# Editing a minibinder against the NOD2 NACHT domain

The starting design is an 89-residue minibinder that lays its second helix across the NACHT domain of rabbit nucleotide-binding oligomerization domain-containing protein 2 (NOD2).

Target sequence: DTVLVVGEAGSGKSTLLQQVHLLWATGQDFQEFLFVFPFSCRQLQCVARPLSVMTLLFEHCCWPDVGQQDVFQFLLDHPDRILLTFDGFDEFKFKFTDHERHCSPTDPTSVQTLLFNLLQGNLLKNARKVLTSRPDA

Starting binder: QPRRRWRRLLGDRPWPFYIPDLPPEAQMQISSKLDALELLVEEGEVDPEEALEEVVENLRRRLLPRYPEFAEEFEAFAEQLRRIVREYR

Structure prediction before any mutation:
């Protein structure tokens, strides 16, 4: 359930994510998703500490202060209601094939390992993922 | 945190806004839509006041039928958001 959008700077790929977020937030489309988690890959690349999936979702996006565990359990039980968007995926210029399988949603690991395992379906299987990237930059 | 620009406008209040006693999944649905709205406003893609009203109406339609007892708190929350958006340039 991963969609990759590739285009040169100014080609409209960021505009596509902006339109998705707008239509979703205003109720015009994509309402099968109860939650959208938008990520900037530029910002994620700067995170040096290990993160869990829980930390990734709740500390790098909007978050309520209470009830985290109940919401997280709901997300684990209904990944099909989640859309993850990653803008600028080309910022991750590392080899995914060197990352280890990681299936725990609560054990911390590097951002790179988390993203690899999200894309492989080892974490939040069936969550919809949309990535934007420049060509072979 | 890079995702928390509206938090600076809130001062010491937690982000997202907290509606007391509202169930956590409803709070998170509000937070997720406001996160998307903040991103769109930051990118200059929307008129902030118009987009806020569309988002608030979406949340009202989706949440208040299930949680009618929170209608007054929701509308007070929406008014706080309007004040924040009016300060945004």
């Amino acid at each position: 359930d991963t969609v990759l959008v590739v285009g040169e700077a100014g080609s409209g790929k960021s505009t596509l994510l902006q339109q998705v977020h707008l239509l979703w937030a205003t109720g015009q489309d994509f309402q099968e998703f109860l939650f959208v988690f938008p990520f900037s890959c530029r910002q994620l690349q700067c995170v040096a500490r290990p993160l869990s999936v829980m930390t990734l979702l709740f500390e790098h996006c909007c978050w309520p202060d209470v009830g985290q565990q109940d919401v997280f359990q709901f997300l684990l039980d209904h990944p099909d209601r989640i859309l993850l968007t990653f803008d600028g995926f080309d910022e991750f210029k590392f080899k995914f094939t060197d990352h280890e399988r990681h299936c725990s949603p609560t054990d911390p690991t590097s951002v790179q390992t988390l993203l690899f395992n999200l894309l492989q379906g080892n974490l939040l299987k069936n969550a919809r993922k949309v990535l934007t990237s420049r060509p072979d930059a | 945190q890079p995702r928390r620009r509206w938090r600076r406008l809130l001062g010491d209040r937690p982000w997202p806004f907290y509606i007391p006693d509202l169930p956590p999944e409803a709070q998170m649905q509000i937070s997720s839509k406001l996160d998307a709205l903040e991103l769109l406003v930051e990118e200059g893609e929307v008129d902030p006041e118009e987009a806020l009203e569309e988002v608030v109406e979406n949340l009202r339609r989706r949440l208040l039928p299930r949680y009618p007892e929170f209608a007054e708190e929701f509308e007070a929350f929406a008014e706080q958001l309007r004040r924040i958006v009016r300060e945004y340039r």

Early in that helix, binder M28 sits among target F35, F37, W63 and V71. Farther along, binder K33, A36 and L40 meet the target helix bearing Q18, H21, L22, W24 and A25. From the binder's third helix, N58 hydrogen-bonds to the backbone of target A25.

All structures and binding effects here are computed predictions rather than measurements. Each mutant is made from, and compared with, the best design so far, called the template.

## Q27N and S32I

If I introduce Q27N and S32I, does predicted binding go down? No, it rises slightly, and this mutant becomes the template.

In helix 2, binder S32 touches target F35 and hydrogen-bonds to the V36 backbone. Isoleucine gives up that bond but reaches target W24, F35, F37 and C62, a largely aromatic patch that plausibly prefers hydrocarbon. Binder N27 only grazes target V66, though neither edit is tested alone.

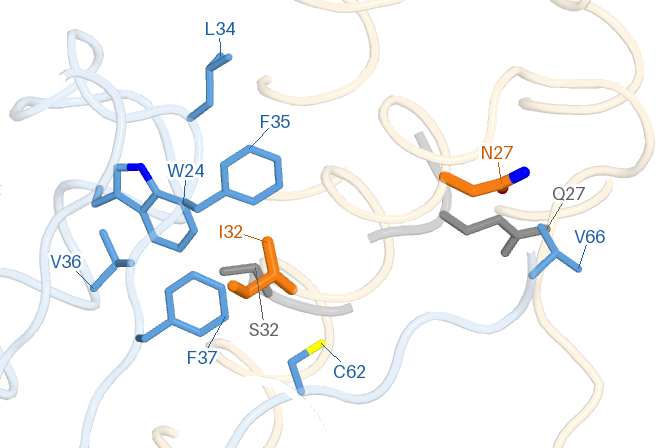
S32I and Q27N, with old side chains gray, new ones orange, and target residues including W24, F35, F37 and V66 blue. Dashes in these pictures mark polar contacts in a single prediction; some don't hold up in repeat predictions, and the text doesn't count them.

## W15K and N58V

Estimate whether W15K with N58V improves, impairs or maintains binding. It likely impairs it greatly, so the template stays.

No reliable pose emerges. In the template, the binder's loop residue W15 has no stable partner, while N58 hydrogen-bonds to the target A25 backbone. Valine's side chain cannot do that, which makes N58V a suspect, though an unproven one.

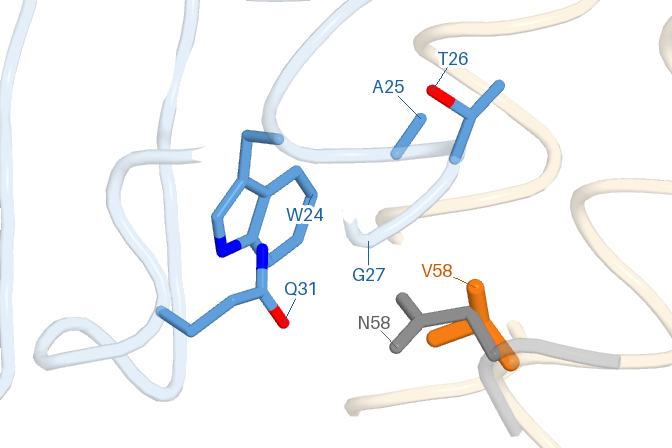
N58V beside target W24, A25, T26, G27 and Q31.

## K33A and L40A

Would you expect the K33A, L40A mutant to keep, gain or lose binding? It is likely to gain slightly, and it becomes the template.

Both edits shorten helix 2 side chains. Binder A33 still touches target W24 and A25, while A40 keeps target L22 and releases Q18. The pose shifts, and the binder's I32 backbone hydrogen-bonds to target H21. Smaller residues may let the helices settle together more comfortably here.

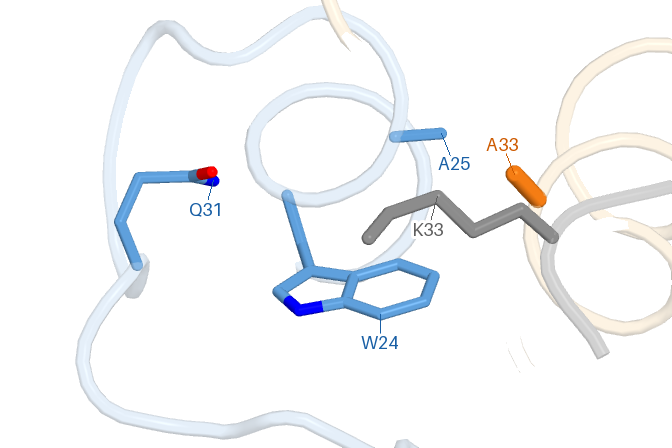
K33A beside target W24, A25 and Q31.

## P2A, M28A, Q29E and N58R

If I introduce P2A, M28A, Q29E and N58R, does predicted binding go down? Yes, steeply, and the edits are dropped.

Shrinking binder M28 loses target F37, F58 and V71, probably leaving a hydrophobic pocket underfilled. Binder R58 hydrogen-bonds to target Q31 but forfeits the A25 backbone bond. Binder E29 keeps the old partners, and A2 remains peripheral. No single edit can be assigned the loss.

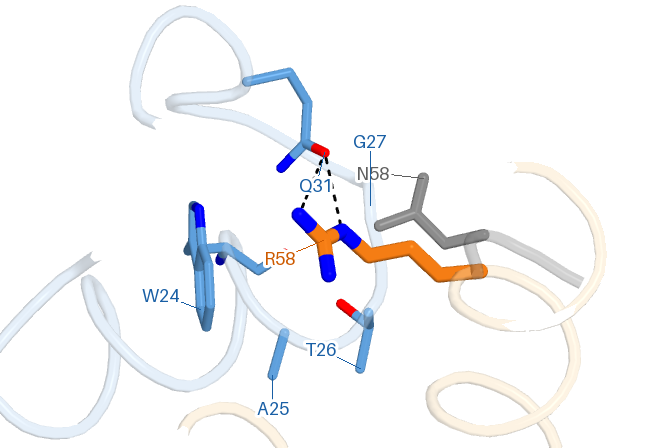
N58R with target W24 through G27 and Q31.

## Q1N

Estimate whether Q1N improves, impairs or maintains binding. It likely maintains it, and the template stands.

The binder's first residue goes from brushing target E59 to having no stable partner. The bond between binder I32 and target H21 also disappears, suggesting that it is dispensable.

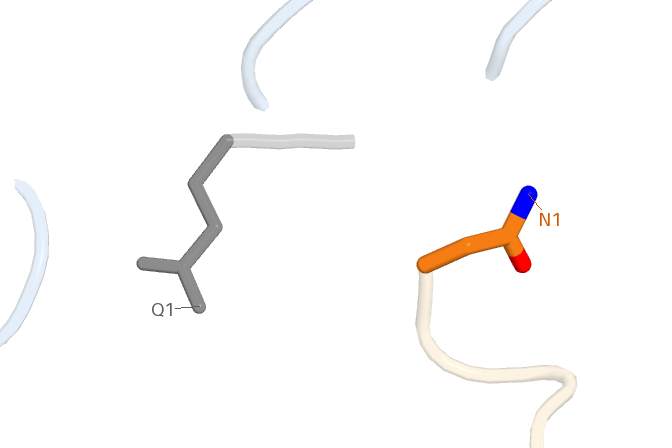
Q1N, with the old binder laid onto the new pose and no target residue near enough to draw.

## A33K

Should the A33K mutant keep, gain or lose binding? It is likely to lose binding, so the template retains alanine.

Either side chain touches target W24 and A25, so lysine adds length and charge without a new partner. Elsewhere, binder M28 loses target V71 and binder I32 loses target H21. A flexible lysine may be a poor bargain when it forms no hydrogen bond.

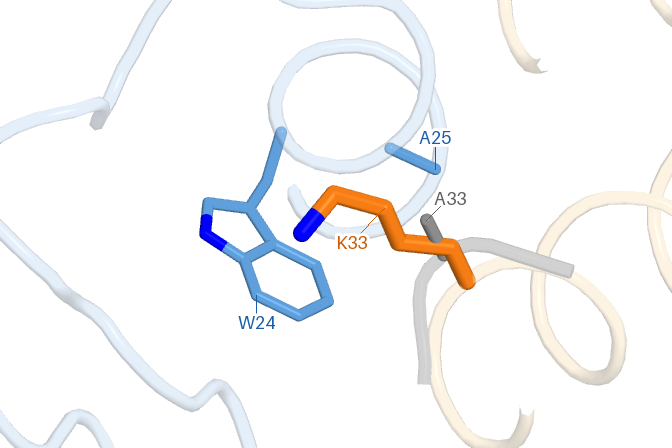
A33K against target W24 and A25.

## R4L, S31Y, E43L and N58K

If I introduce R4L, S31Y, E43L and N58K, does predicted binding go down? Yes, it drops, and none is kept.

Binder Y31 trades serine's bond to the target C62 backbone for one to H60, binder L43 leans on target Q18, and binder L4 finds no steady partner. Binder K58 loses the bond to target A25, and binder M28 loses target V71. The added packing apparently fails to repay such losses.

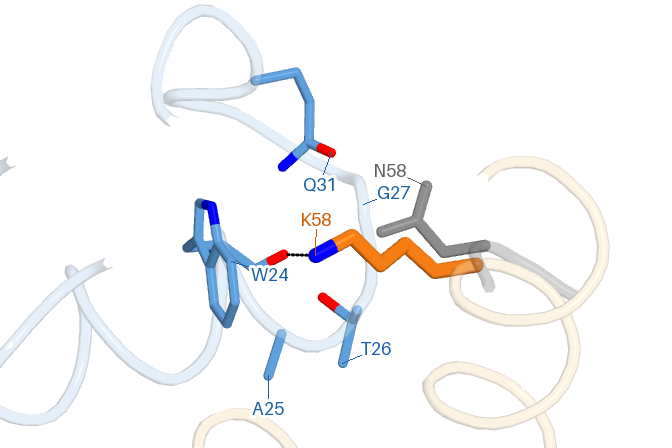
N58K near target W24, A25, T26 and G27.

## R3Y, Y18K, L39N and E54Q

Estimate the effect of R3Y, Y18K, L39N and E54Q together. They likely maintain binding, leaving the template unchanged.

In the binder's loop, K18 replaces packing against target P64 with a salt bridge to D65. Binder N39 loosens contact with target Q18, binder Q54 stays on target T26, and binder Y3 skims target C62. Gains and losses may cancel.

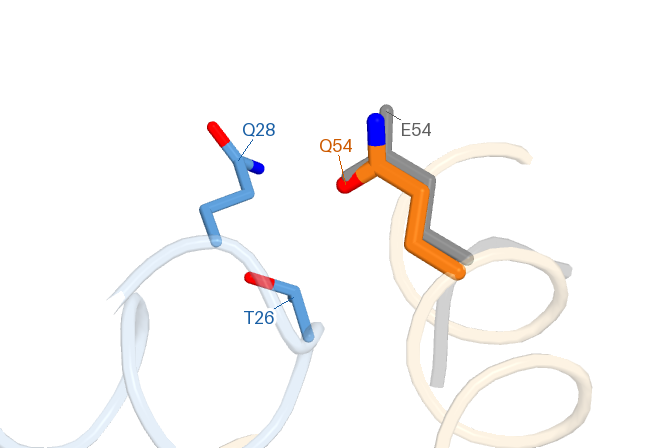
E54Q near target T26 and Q28.

## M28F

Is the M28F mutant expected to keep, gain or lose binding? It is likely to gain slightly, and it becomes the template.

Binder F28 retains methionine's contacts with target F35, F37, F58 and V71 and adds C62, W63 and P64. A broad, rigid ring plausibly fills this aromatic pocket better than a slender, flexible chain. Being the only edit, M28F earns the credit.

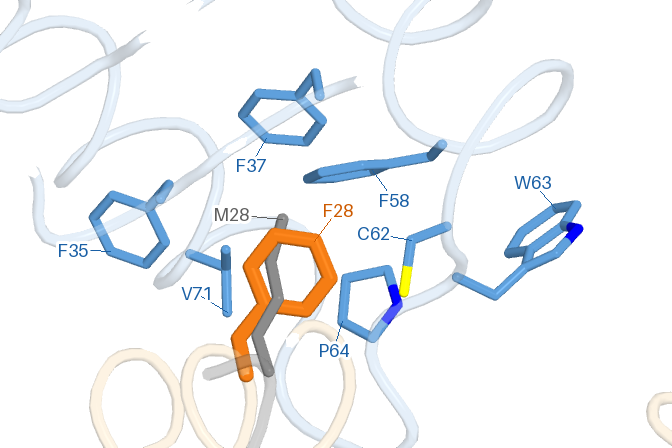
M28F among target F35, F37, F58, C62, W63, P64 and V71.

## A33K and V55I

If I introduce A33K and V55I, does predicted binding go down? No, it holds steady, and the template stays.

Binder K33 still meets target W24 and A25, and binder I55, in helix 3, still meets target A25 and T26. These contacts do not explain why lysine is tolerated this time.

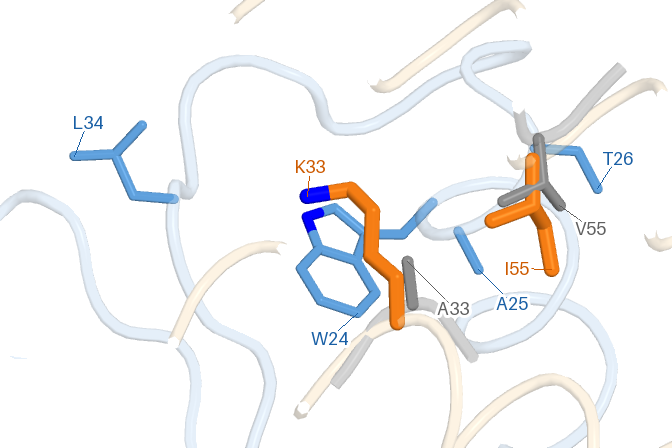
A33K and V55I beside target W24, A25, T26 and L34.

## E25F and I32Y

Estimate whether E25F with I32Y improves, impairs or maintains binding. It likely impairs it severely, and both are discarded.

Binder Y32 stretches to the target L57 backbone, the pose shifts, and binder F28 loses target F37. Binder F25 adds target L34 and F35 to its F74 contact. Tyrosine may be too bulky for isoleucine's niche, although E25F could share the blame.

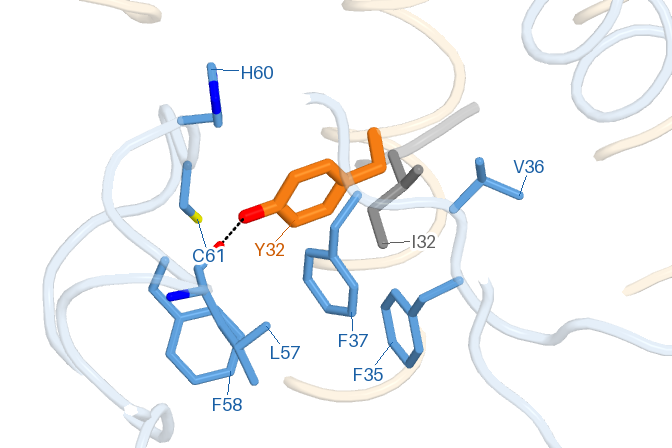
I32Y among target F35, F37, L57, H60 and C61.

## I32L and R86E

Would you expect the I32L, R86E mutant to keep, gain or lose binding? It is likely to keep it, without replacing the template.

Binder L32 preserves contact with target W24, F35, F37 and C62, as suits a hydrophobic residue of the same size. Binder position 86, in helix 4, has no lasting target contact with either charge.

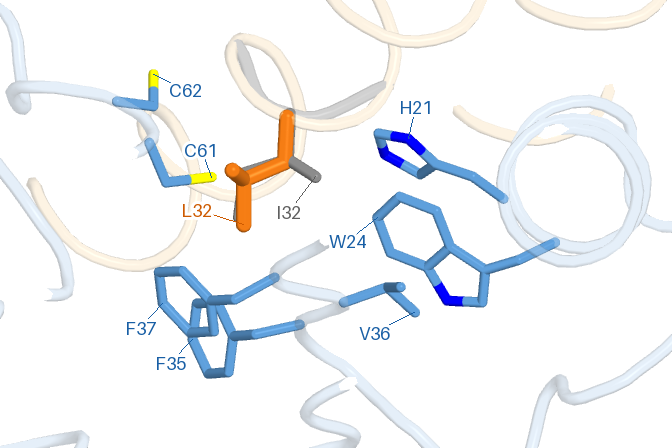
I32L among target H21, W24, F35, F37 and C62.

## I32L and E45V

If I introduce I32L with E45V, does predicted binding go down? No, it stays level, and the template is retained.

Binder L32 occupies the same patch, now without the backbone bond to target H21, which again looks optional. The binder's loop position 45 has no stable partner before or after.

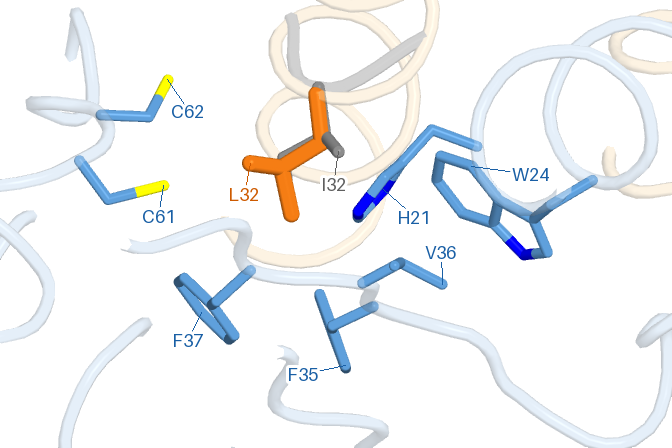
I32L with target W24, F35, V36, F37 and C62.

## A40L

Estimate whether A40L improves, impairs or maintains binding. It likely impairs it, so alanine stays.

Leucine adds target Q18 to the L22 contact, but binder I32 loses target H21 and binder F28 loses target W63. The larger residue may unsettle helix 2 in this template. Neutral mutants lose those contacts too, however, so the explanation is incomplete.

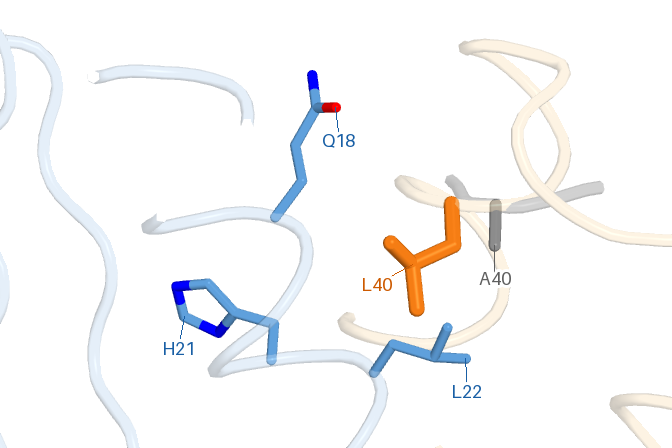
A40L against target Q18, H21 and L22.

## R4M, Q29L, E43H and E54Q

Should the R4M, Q29L, E43H, E54Q mutant keep, gain or lose binding? It is likely to lose binding and is set aside.

Binder position 29 leaves target L34 and F35 for W24, and binder R62 comes near target R81, another positive charge. Binder H43 rests on target Q18, binder Q54 keeps target T26, and binder M4 has no steady partner. Rearrangement beside binder F28 is one possible cause.

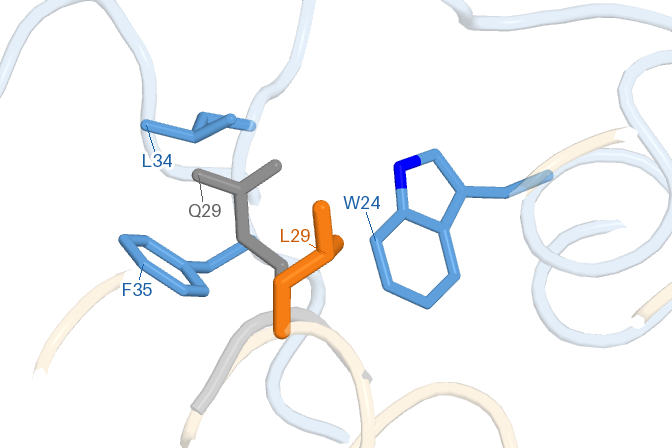
Q29L near target W24, L34 and F35.

## S31D and N58R

If I introduce S31D and N58R, does predicted binding go down? Yes, it falls, and neither is kept.

In this template, binder S31 hydrogen-bonds to target D65, and aspartate replaces that bond with neighboring negative charges. Binder R58 touches more of the target than asparagine does but loses the target A25 backbone bond. Both changes may contribute.

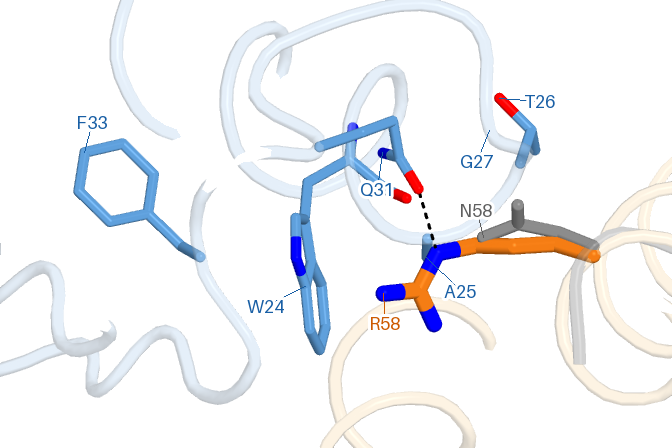
N58R beside target W24, A25, Q31 and F33.

## F28S and N58R

Estimate the effect of F28S with N58R. The pair likely impairs binding greatly, and the template stands.

The binder adopts a different pose. Its S28 leaves the aromatic pocket to hydrogen-bond with target H21, while its R58 moves to a salt bridge with target D65. Small, polar serine probably cannot anchor the helix as phenylalanine does, though its effect is not isolated.

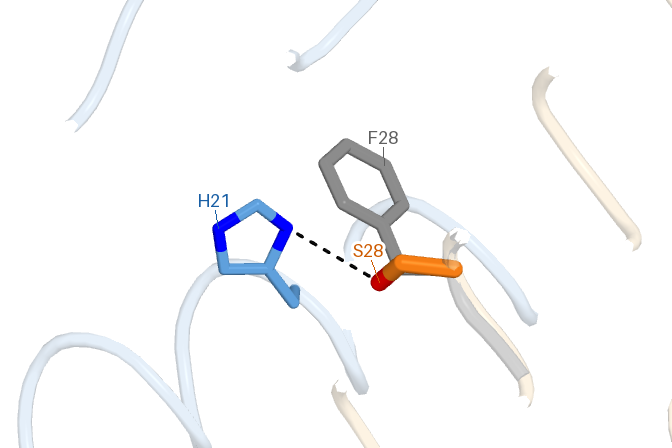
F28S near target H21, with the old binder laid onto the new pose.

## W15E, F17P, A33K and A40L

Is the W15E, F17P, A33K, A40L mutant expected to keep, gain or lose binding? It is likely to gain, and it becomes the template.

Binder K33 now hydrogen-bonds to target Q31 and the W24 backbone, and binder L40 meets target H21 and L22. In the binder's loop, E15 has no steady partner and P17 stays against target D65. Binder R7 gains a bond to the target W63 backbone.

A33K and A40L were each unfavorable alone, so context appears to matter. Proline may restrain the loop helpfully, but the gain belongs to the combination.

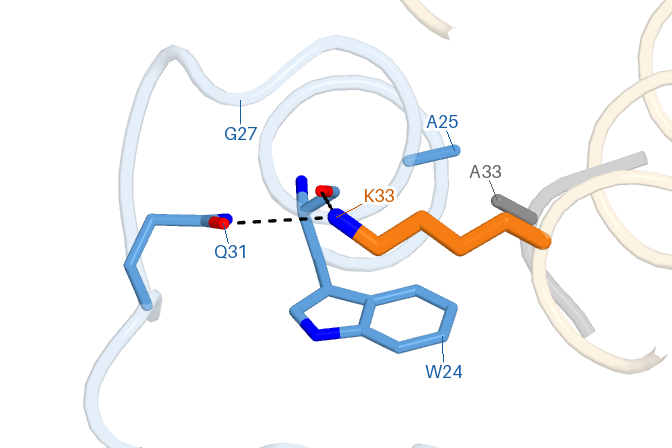
A33K with target W24, A25, G27 and Q31.

## P24R and L40Y

If I introduce P24R and L40Y, does predicted binding go down? Yes, sharply, and both are dropped.

Binder Y40 adds hydrogen bonds to target H21 and the Q18 backbone, while binder R24 exchanges target D70 for V66. Binder R3 and R7 lose interactions with the target loop carrying W63 and D65. Extra bulk toward both ends of helix 2 may disturb more than the new bonds repay.

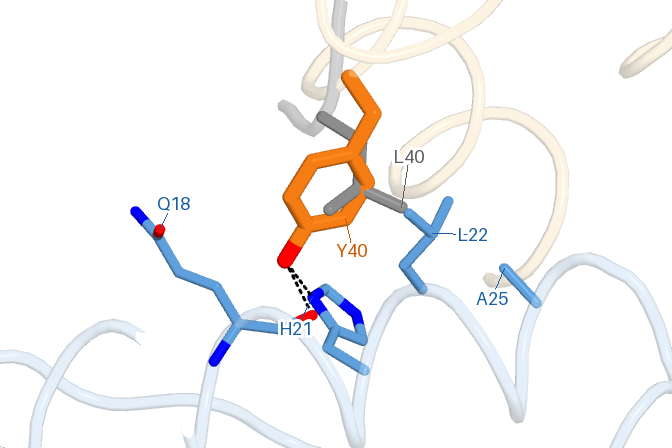
L40Y against target Q18, H21, L22 and A25.

## The resulting design

The best design is the W15E, F17P, A33K, A40L mutant, predicted to bind far better than the start. With binder positions 33 and 40 restored, its net edits are W15E, F17P, Q27N, M28F and S32I.

Final binder: QPRRRWRRLLGDRPEPPYIPDLPPEANFQISIKLDALELLVEEGEVDPEEALEEVVENLRRRLLPRYPEFAEEFEAFAEQLRRIVREYR

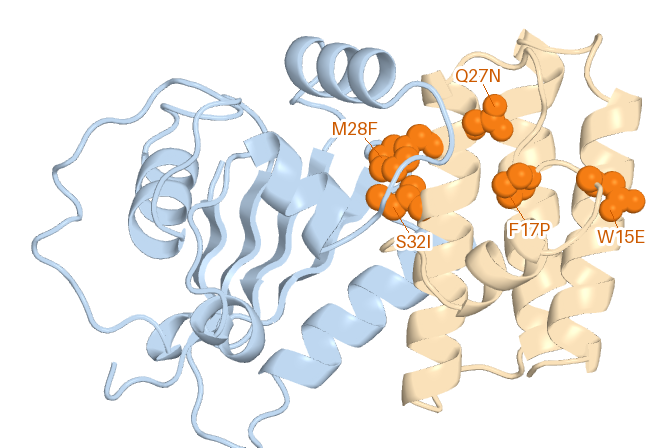
The final complex, with the target pale blue, the binder pale orange, and side chains that differ from the start as orange spheres.

## What this target wants

The predictions favor a hydrophobic center on binder helix 2: phenylalanine at 28 for the pocket around target F35, F37, F58 and V71, and isoleucine or leucine at 32 for the patch beside target W24. They also favor retaining binder N58, whose short amide can hydrogen-bond near the end of the target helix. Every mutant replacing it fares worse, though always alongside other edits.

Binder positions 33 and 40 depend on context: alanines serve well, while lysine and leucine do best together with E15 and P17. In that design, binder R3 and R7 complement target D65 with salt bridges.

Mutants with several edits suggest avoiding small residues at binder position 28, tyrosine at 32 or 40, and a negative charge at 31 near target D65. Overall, the predictions favor preserving the central fit over collecting extra contacts around it.